Side-chain changes in a minibinder against HisH

The target was imidazole glycerol phosphate synthase subunit HisH.

Target sequence: MKVVVIDSGTGNLASARRGLEIAAGRAGLDAKVIASADPLDVRNADRIVLPGQGAFADCARGIAAIEGMRGAIEEGVAAGKPFLGICVGMQLMAERGLEHEGAPGFGWIKGEIAPISCPGLRLPQMGWNGLDFTSTGCVHPLLNGLQADDHAYFVHGYALRDGDQAQILATTEYGGPVVAMVASGNRAGTQFHVEKSQEVGLRILQNFMVWTPEGTSGS

Starting binder sequence: MNEELYFQISSIIYQASKGSKIKEGKEAANKFVDEEVGEIMKNENPTAEDFLKALEKLPRKVLLLPGGEELSDEEFEEAVEKLREEIKEVFEQ

In silico complex, binder last:
Amino acid sequence: MKVVVIDSGTGNLASARRGLEIAAGRAGLDAKVIASADPLDVRNADRIVLPGQGAFADCARGIAAIEGMRGAIEEGVAAGKPFLGICVGMQLMAERGLEHEGAPGFGWIKGEIAPISCPGLRLPQMGWNGLDFTSTGCVHPLLNGLQADDHAYFVHGYALRDGDQAQILATTEYGGPVVAMVASGNRAGTQFHVEKSQEVGLRILQNFMVWTPEGTSGS
Amino acid sequence: MNEELYFQISSIIYQASKGSKIKEGKEAANKFVDEEVGEIMKNENPTAEDFLKALEKLPRKVLLLPGGEELSDEEFEEAVEKLREEIKEVFEQ
């Protein structure tokens, strides 16, 4: 199995790669995890991971600056390859981001990325926070073996707004419910840094490595 | 702000709170981190001593036993001393 961690110029590539390698080992999988900025590596991979940090528009521009990368991602996802977006990589799955002048996302997840509404609380949210699973999340393979009240590591000032409840797997409490995890078909994303979330994060990555979503057939 | 340092310090305190398996301990840890560690991180060059001093304010309920019981005074001081050692290691490279 080949897993590509996309190097779009941002994100903690080393932590993502290491977390996926450990997760594959725990799952008993013979997996090769590579970090790459080459669209051919995305086309040849069995699974796609997109990390990202910083502003939505900057991450979108980082992908656009690599000729053929957006196409390779979209074609891989359309072919049924499992996809995981991390932090801003999850945000790019939305319809658009509102930071600065705004920018379109991949449009896979309903809603837009907007500032967190949390009067009296500090932005960005930085630290460990608990996960509240939705009814969809409770039965989703990516959350197998996890419990409500498990904590993950968050660093973000923007989050998904006006999402589709059927696509939201988990929220976190930060001045109200804030979307923490999403999925639609073979596409999933975490607002938290799954690659830094220690045992909770490793369990989610292990679940991702064995995940067989609908649409992963060879068509 | 040094996000990697913040991650390392907050993780030490969060990990210490996991032993209780109750929400109250984790919430106390998160509040302590947000208020005390967050304030220290506003400085450009925080030192190990800044965090060691902040641990003097660590709420006892961060370190509850699995049933929600508090540690004895001796047990609590031993746990806090372990946290001090872990923080010093972050700065020692």
């Amino acid at each position: 199995m080949k897993v590509v961690v996309i190097d779009s110029g941002t994100g903690n590539l080393a932590s993502a790669r290491r977390g996926l390698e450990i997760a594959a080992g725990r799952a008993g999988l013979d997996a090769k995890v590579i970090a790459s900025a080459d669209p051919l590596d995305v086309r040849n991979a069995d699974r796609i991971v997109l990390p990202g940090q910083g502003a939505f528009a900057d991450c979108a521009r980082g992908i656009a600056a690599i000729e053929g990368m957006r196409g390779a991602i979209e074609e891989g996802v359309a072919a049924g390859k499992p996809f995981l977006g991390i932090c801003v990589g999850m945000q790019l799955m939305a319809e658009r981001g509102l930071e600065h002048e705004g920018a379109p996302g991949f449009g896979w997840i309903k809603g837009e990325i907007a500032p967190i509404s949390c009067p009296g609380l500090r932005l960005p949210q930085m630290g460990w926070n608990g996960l509240d699973f939705t009814s969809t999340g409770c039965v989703h393979p990516l959350l197998n073996g996890l419990q409500a009240d498990d904590h993950a590591y968050f660093v973000h000032g923007y989050a998904l707004r006006d999402g589709d409840q059927a696509q939201i797997l988990a929220t976190t409490e930060y001045g109200g419910p804030v979307v923490a995890m999403v999925a639609s078909g073979n596409r999933a994303g975490t607002q938290f840094h799954v690659e830094k979330s220690q045992e909770v994060g490793l369990r989610i990555l292990q679940n991702f490595m064995v995940w067989t979503p609908e649409g992963t057939s060879g068509s | 702000m040094n996000e990697e340092l913040y991650f390392q310090i907050s993780s030490i305190i969060y990990q210490a709170s996991k032993g209780s398996k109750i929400k109250e301990g984790k919430e106390a840890a998160n509040k302590f981190v947000d208020e005390e560690v967050g304030e220290i991180m506003k400085n450009e060059n925080p030192t190990a001593e800044d965090f060691l001093k902040a641990l003097e304010k660590l709420p006892r309920k961060v370190l509850l036993l699995p049933g929600g019981e508090e540690l004895s005074d001796e047990e609590f001081e031993e746990a806090v001393e372990k946290l001090r050692e872990e923080i010093k290691e972050v700065f020692e490279q």

All structures and binding effects described here came from computer modelling, and none was measured.

The first mutant combined E3->A, F7->Y and Y14->E in the binder's first helix, and it was a much poorer predicted binder than the starting design. E3 had packed on the target's M126, F7 on its Y153 and K196, and Y14 on its W128 and H151. The mutant had no reliable pose, so its new contacts were unknown. Trading an aromatic ring for a carboxylate beside a tryptophan could be costly, but the three mutations could not be judged separately.

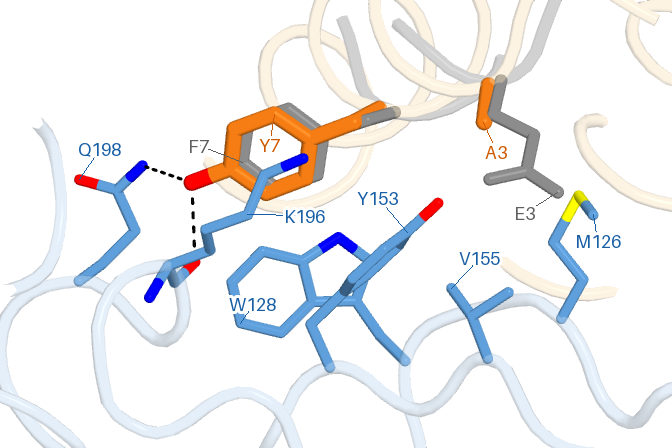
F7->Y and E3->A near the target's M126, Y153 and K196, with old side chains in gray, new ones in orange and target residues in blue. The close-ups each come from a single predicted structure, whose polar contacts are dashed; the description keeps to bonds found in a majority of the models.

S11->R with Y14->W, again in the first helix, gave a poorer predicted binder than the starting design. The small S11 had both hydrogen-bonded to the target's W128 and rested against it, alongside Y14. Both replacements were larger and may have crowded that tryptophan, though the model could not place the binder with confidence.

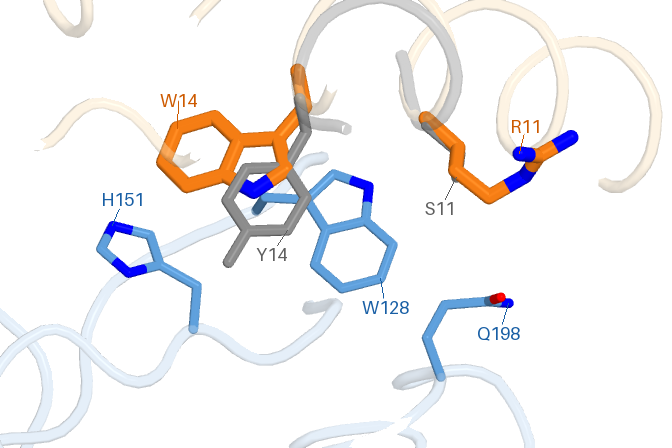
Y14->W and S11->R with the target's W128, H151 and Q198.

Next came E4->R and Y6->H in the first helix and D34->E in the second, which together made a far poorer predicted binder. E4 had formed a salt bridge with the target's K196, and D34 one with its R122. Y6 had lain against the target's M126 and hydrogen-bonded to its backbone. No dependable pose emerged. An arginine facing a lysine was an obvious suspect, but the smaller ring at 6 or the longer acid at 34 might also have contributed.

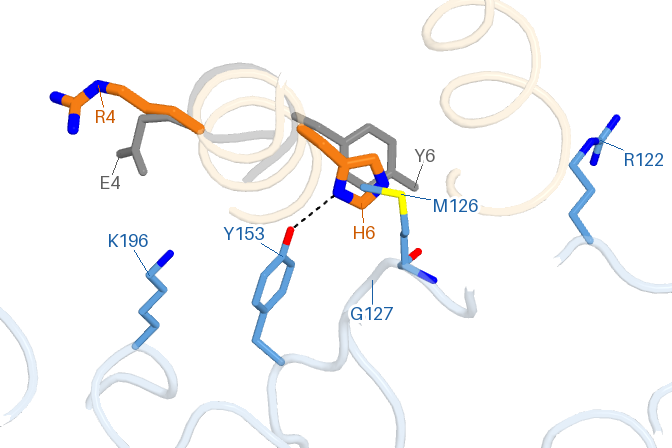
Y6->H and E4->R near the target's R122, M126 and K196.

The single mutation S11->Q also produced a much poorer predicted binder, with an uncertain pose. Glutamine can form hydrogen bonds as serine does, but it holds its polar group farther from the helix. The contact with the target's W128 therefore seemed to suit a short side chain, with polarity alone being insufficient.

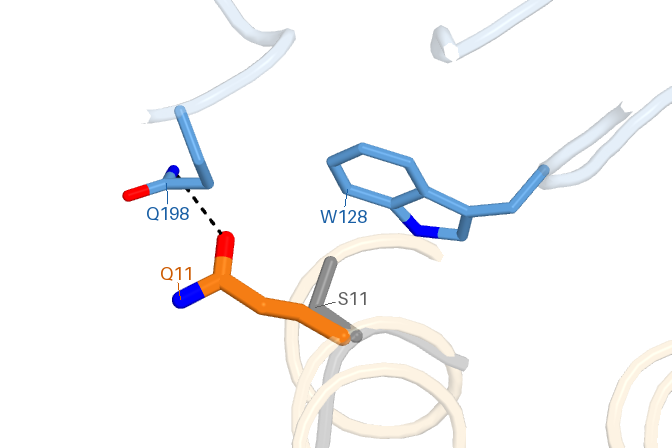
S11->Q beside the target's W128 and Q198.

A mutant carrying Y6->L, S11->Y and Q15->L, all in the first helix, was a poorer predicted binder than the starting design. Leucine side chains could not reproduce the hydrogen bonds from Y6 to the target's M126 backbone or from Q15 to its Q198, and tyrosine put a large ring where serine had met W128. Without a trustworthy pose, it was unclear which of these mattered.

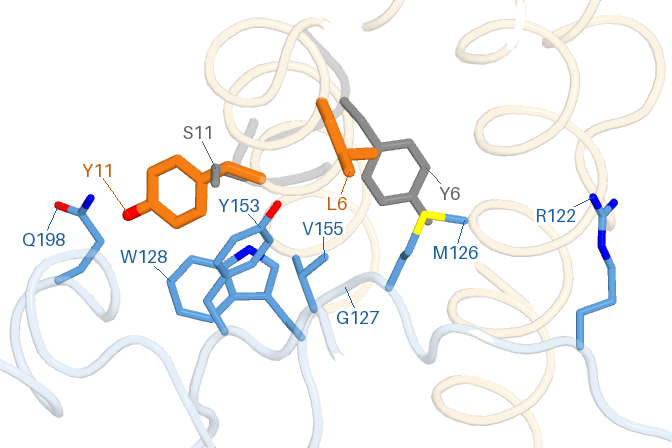
Y6->L and S11->Y near the target's M126, W128 and Q198.

Combining S10->V, Y14->W and N30->Y likewise yielded a poorer predicted binder. S10, in the first helix, had only grazed the target's W128 and Y153, while N30, in the second, had hydrogen-bonded to the W128 backbone. The new pose was not well defined. All three mutations added bulk around the same tryptophan, and two replaced small polar groups, so crowding or lost polar interactions were both possible.

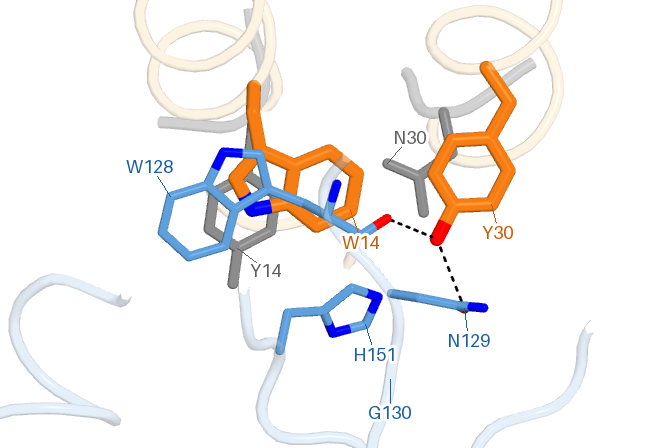
Y14->W and N30->Y around the target's W128, N129 and H151.

With Y6->E and Q15->E, the design became a far poorer predicted binder. The ring that had covered the target's M126 gave way to a charged group ill suited to methionine, and the amide that had bonded to its Q198 became an acid. The cost of taking those charges out of water may explain the result, but there was no credible pose in which to check.

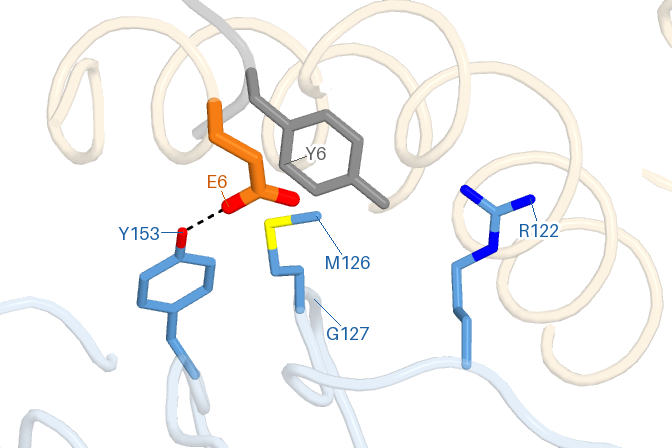
Y6->E near the target's R122, M126 and Y153.

M1->L, S11->R and N30->L together were a poorer predicted binder than the starting design, although this time the contacts could be read. L1, in the binder's N-terminal loop, packed on the target's M126 as methionine had. R11 lay against the target's W128 and Q198 without the serine's hydrogen bond, and L30 gave up the bond to the W128 backbone and packed on H151. Elsewhere, the binder's K26 stopped packing on H151, while its E3 gained contacts with the target's Y153 and V155, including a hydrogen bond to Y153. The added contacts apparently did not make up for the lost ones.

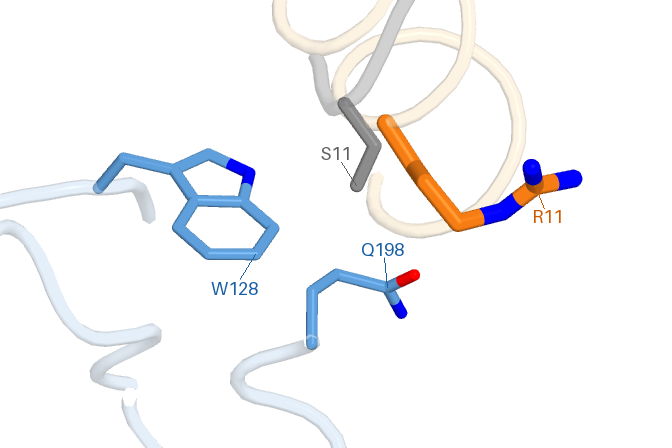
S11->R with the target's W128 and Q198.

The mutant with Y6->L, S10->E and K26->N came out as a much poorer predicted binder. K26, in the second helix, had formed a salt bridge with the target's D149 and leaned on its H151. Besides removing that charge, the mutations took the aromatic ring off the target's M126 and put an acid near W128 and Y153. The binder could not be confidently positioned, and no one mutation could be blamed.

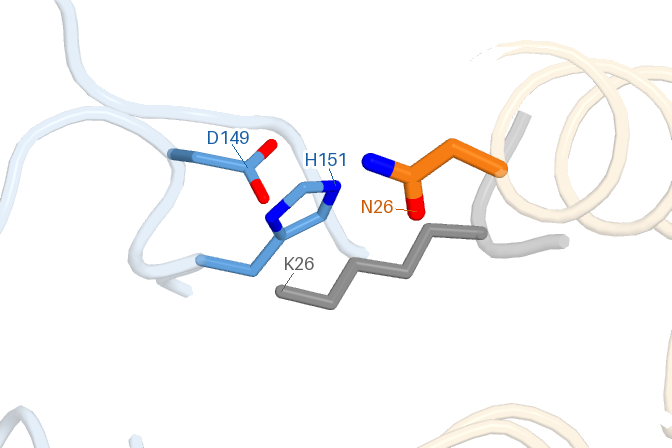
K26->N, laid onto the earlier design's pose, near the target's D149 and H151.

M1->F on its own made a poorer predicted binder. Phenylalanine packed on the target's M126 just as methionine had, so the contacts did not explain the difference.

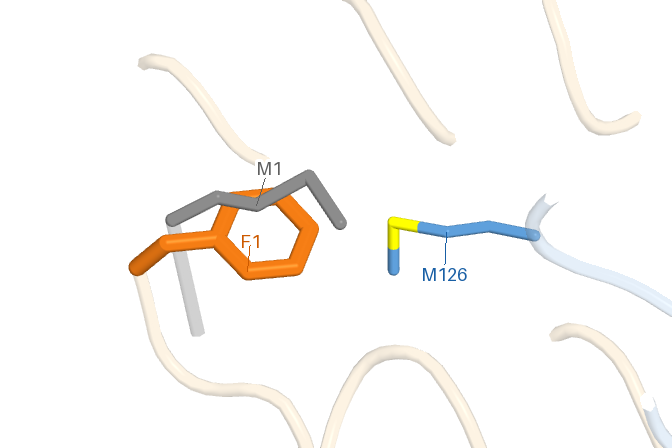
M1->F beside the target's M126.

Pairing S10->N with K26->S gave a better predicted binder, and this mutant became the best design so far. N10 still touched the target only lightly, but it now reached M126 and G127 as well as W128 and Y153. S26 lost the salt bridge to the target's D149 and only brushed H151, so that bridge was evidently dispensable here. A small amide may suit the exposed edge of the target's strand, although these faint contacts did not clearly account for the gain, and either mutation could have supplied it.

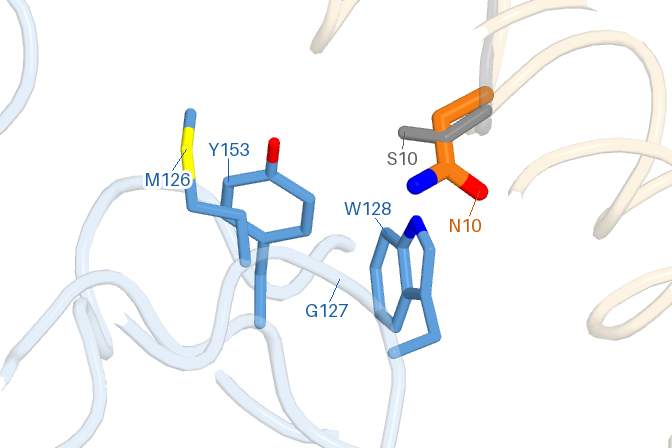
S10->N with the target's M126, G127, W128 and Y153.

N10->L, made on this new background, was a far poorer predicted binder than the best design so far, and its pose was unreliable. Leucine is close to asparagine in size but has no polar group. That suggested that the spot facing the target's M126, G127, W128 and Y153 tolerated a branched hydrocarbon badly.

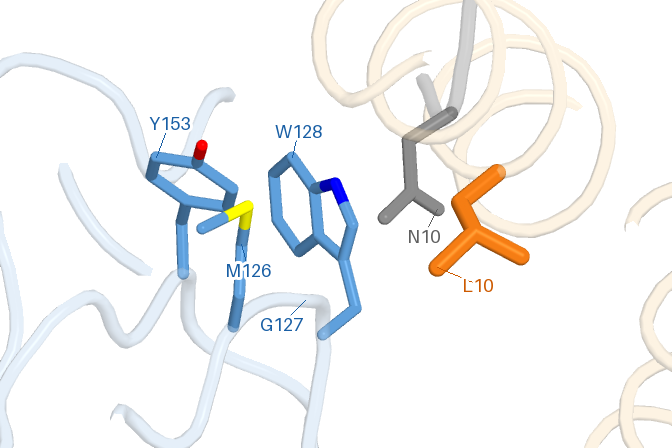
N10->L with the target's M126, G127, W128 and Y153.

N10->H with S26->T resulted in a poorer predicted binder. H10 packed on the target's G127 and W128, which asparagine had only skimmed, and T26 remained at the fringe of H151. The binder's F7 gained contact with W128, while its E3 came off M126. The ring at 10 may have nudged the helix out of its preferred position, though a contribution from T26 could not be excluded.

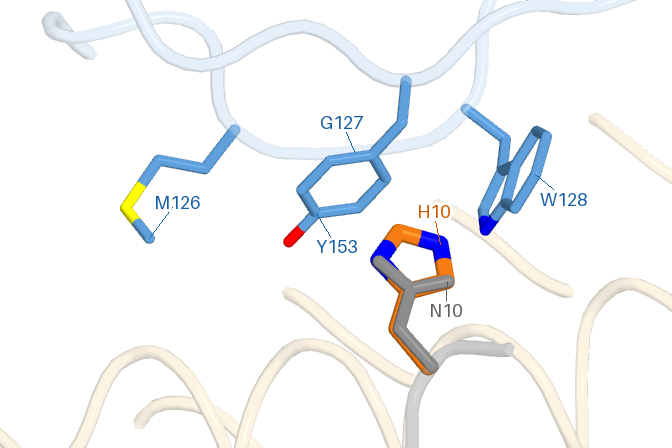
N10->H with the target's M126, G127, W128 and Y153.

F7->Y, now made alone, was a better predicted binder and was carried forward with N10 and S26. The ring kept its packing on the target's Y153 and K196, and the added hydroxyl hydrogen-bonded to the K196 backbone, which probably explained the gain. The same mutation had been in the first mutant, where its companions or the different background presumably hid its benefit.

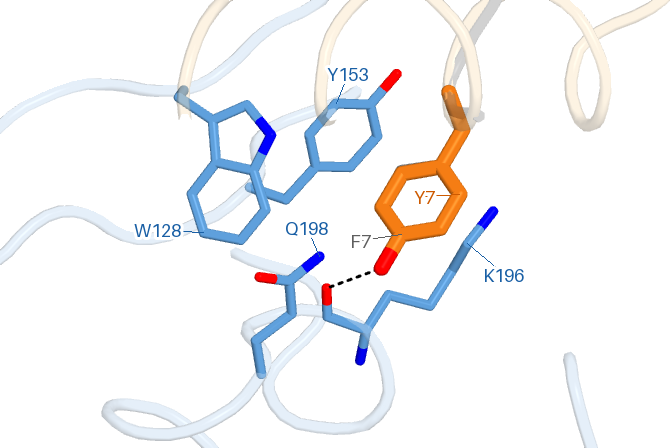
F7->Y near the target's Y153, K196 and Q198.

Adding S11->T, Y14->F and Q15->L gave a better predicted binder again, and all three were kept. T11 preserved the hydrogen bond and packing with the target's W128 and also packed on Q198, as suited a residue that kept a short hydroxyl while adding a methyl group. F14 packed on W128 and H151 as tyrosine had. L15 exchanged a hydrogen bond to Q198 for packing against it, and the binder's Y7 picked up a hydrogen bond to that glutamine. The patch became more hydrophobic while keeping polar partners for W128 and Q198, but the credit could not be divided among the mutations.

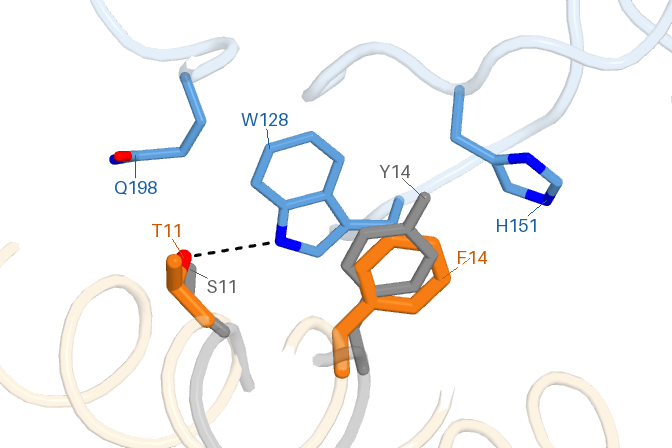
S11->T and Y14->F with the target's W128, H151 and Q198.

E4->V, N10->H and D34->N turned the best design so far into a much poorer predicted binder, with no convincing pose. The binder lost the charges that had paired with the target's K196 and R122, and again carried a ring at position 10. Losing both salt bridges was a plausible cause, though neither was tested alone.

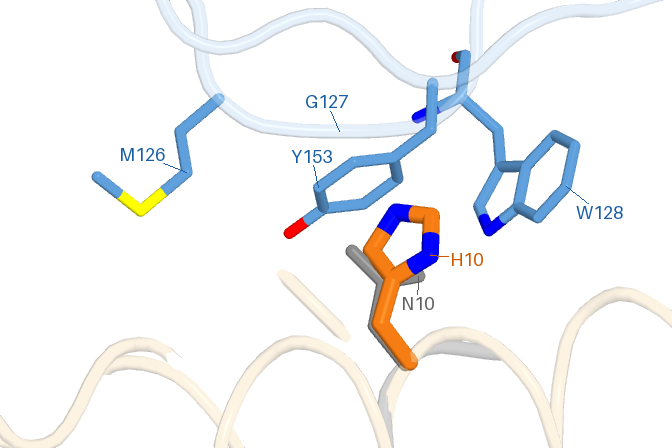
N10->H, laid onto the earlier design's pose, with the target's M126, G127, W128 and Y153.

The best design overall carried F7->Y, S10->N, S11->T, Y14->F, Q15->L and K26->S. It was a far better predicted binder than the starting design, and its interface was modelled with confidence.

Final binder sequence: MNEELYYQINTIIFLASKGSKIKEGSEAANKFVDEEVGEIMKNENPTAEDFLKALEKLPRKVLLLPGGEELSDEEFEEAVEKLREEIKEVFEQ

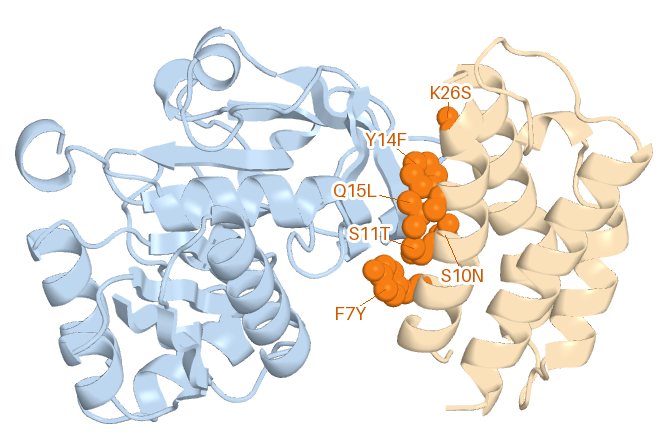
The whole final complex, with the target in pale blue, the binder in pale orange and side chains that differ from the start as orange spheres.

The predictions favored a binder whose first helix lay across the target's M126, W128, H151 and Y153 and reached K196 and Q198. The clearest preferences were for tyrosine at binder position 7, packing on Y153 and bonding to the K196 backbone, and for a short hydroxyl side chain, serine or threonine, at 11 against W128. Phenylalanine or tyrosine at 14 covered W128 and H151, and leucine at 15 packed on Q198. M1, E3 and Y6 surrounded the target's M126, and the acids at 4 and 34 paired with its K196 and R122, although most of these were only changed in combination. Position 10 did best with a small polar residue such as asparagine, and 26 did not need its charge.

The predictions disfavored glutamine at 11, leucine at 10 and phenylalanine at 1, each tested alone. With less certainty, they also argued against other large side chains around the target's W128, replacing Y6, putting an acid at 14, and removing or reversing the charges that met K196 and R122.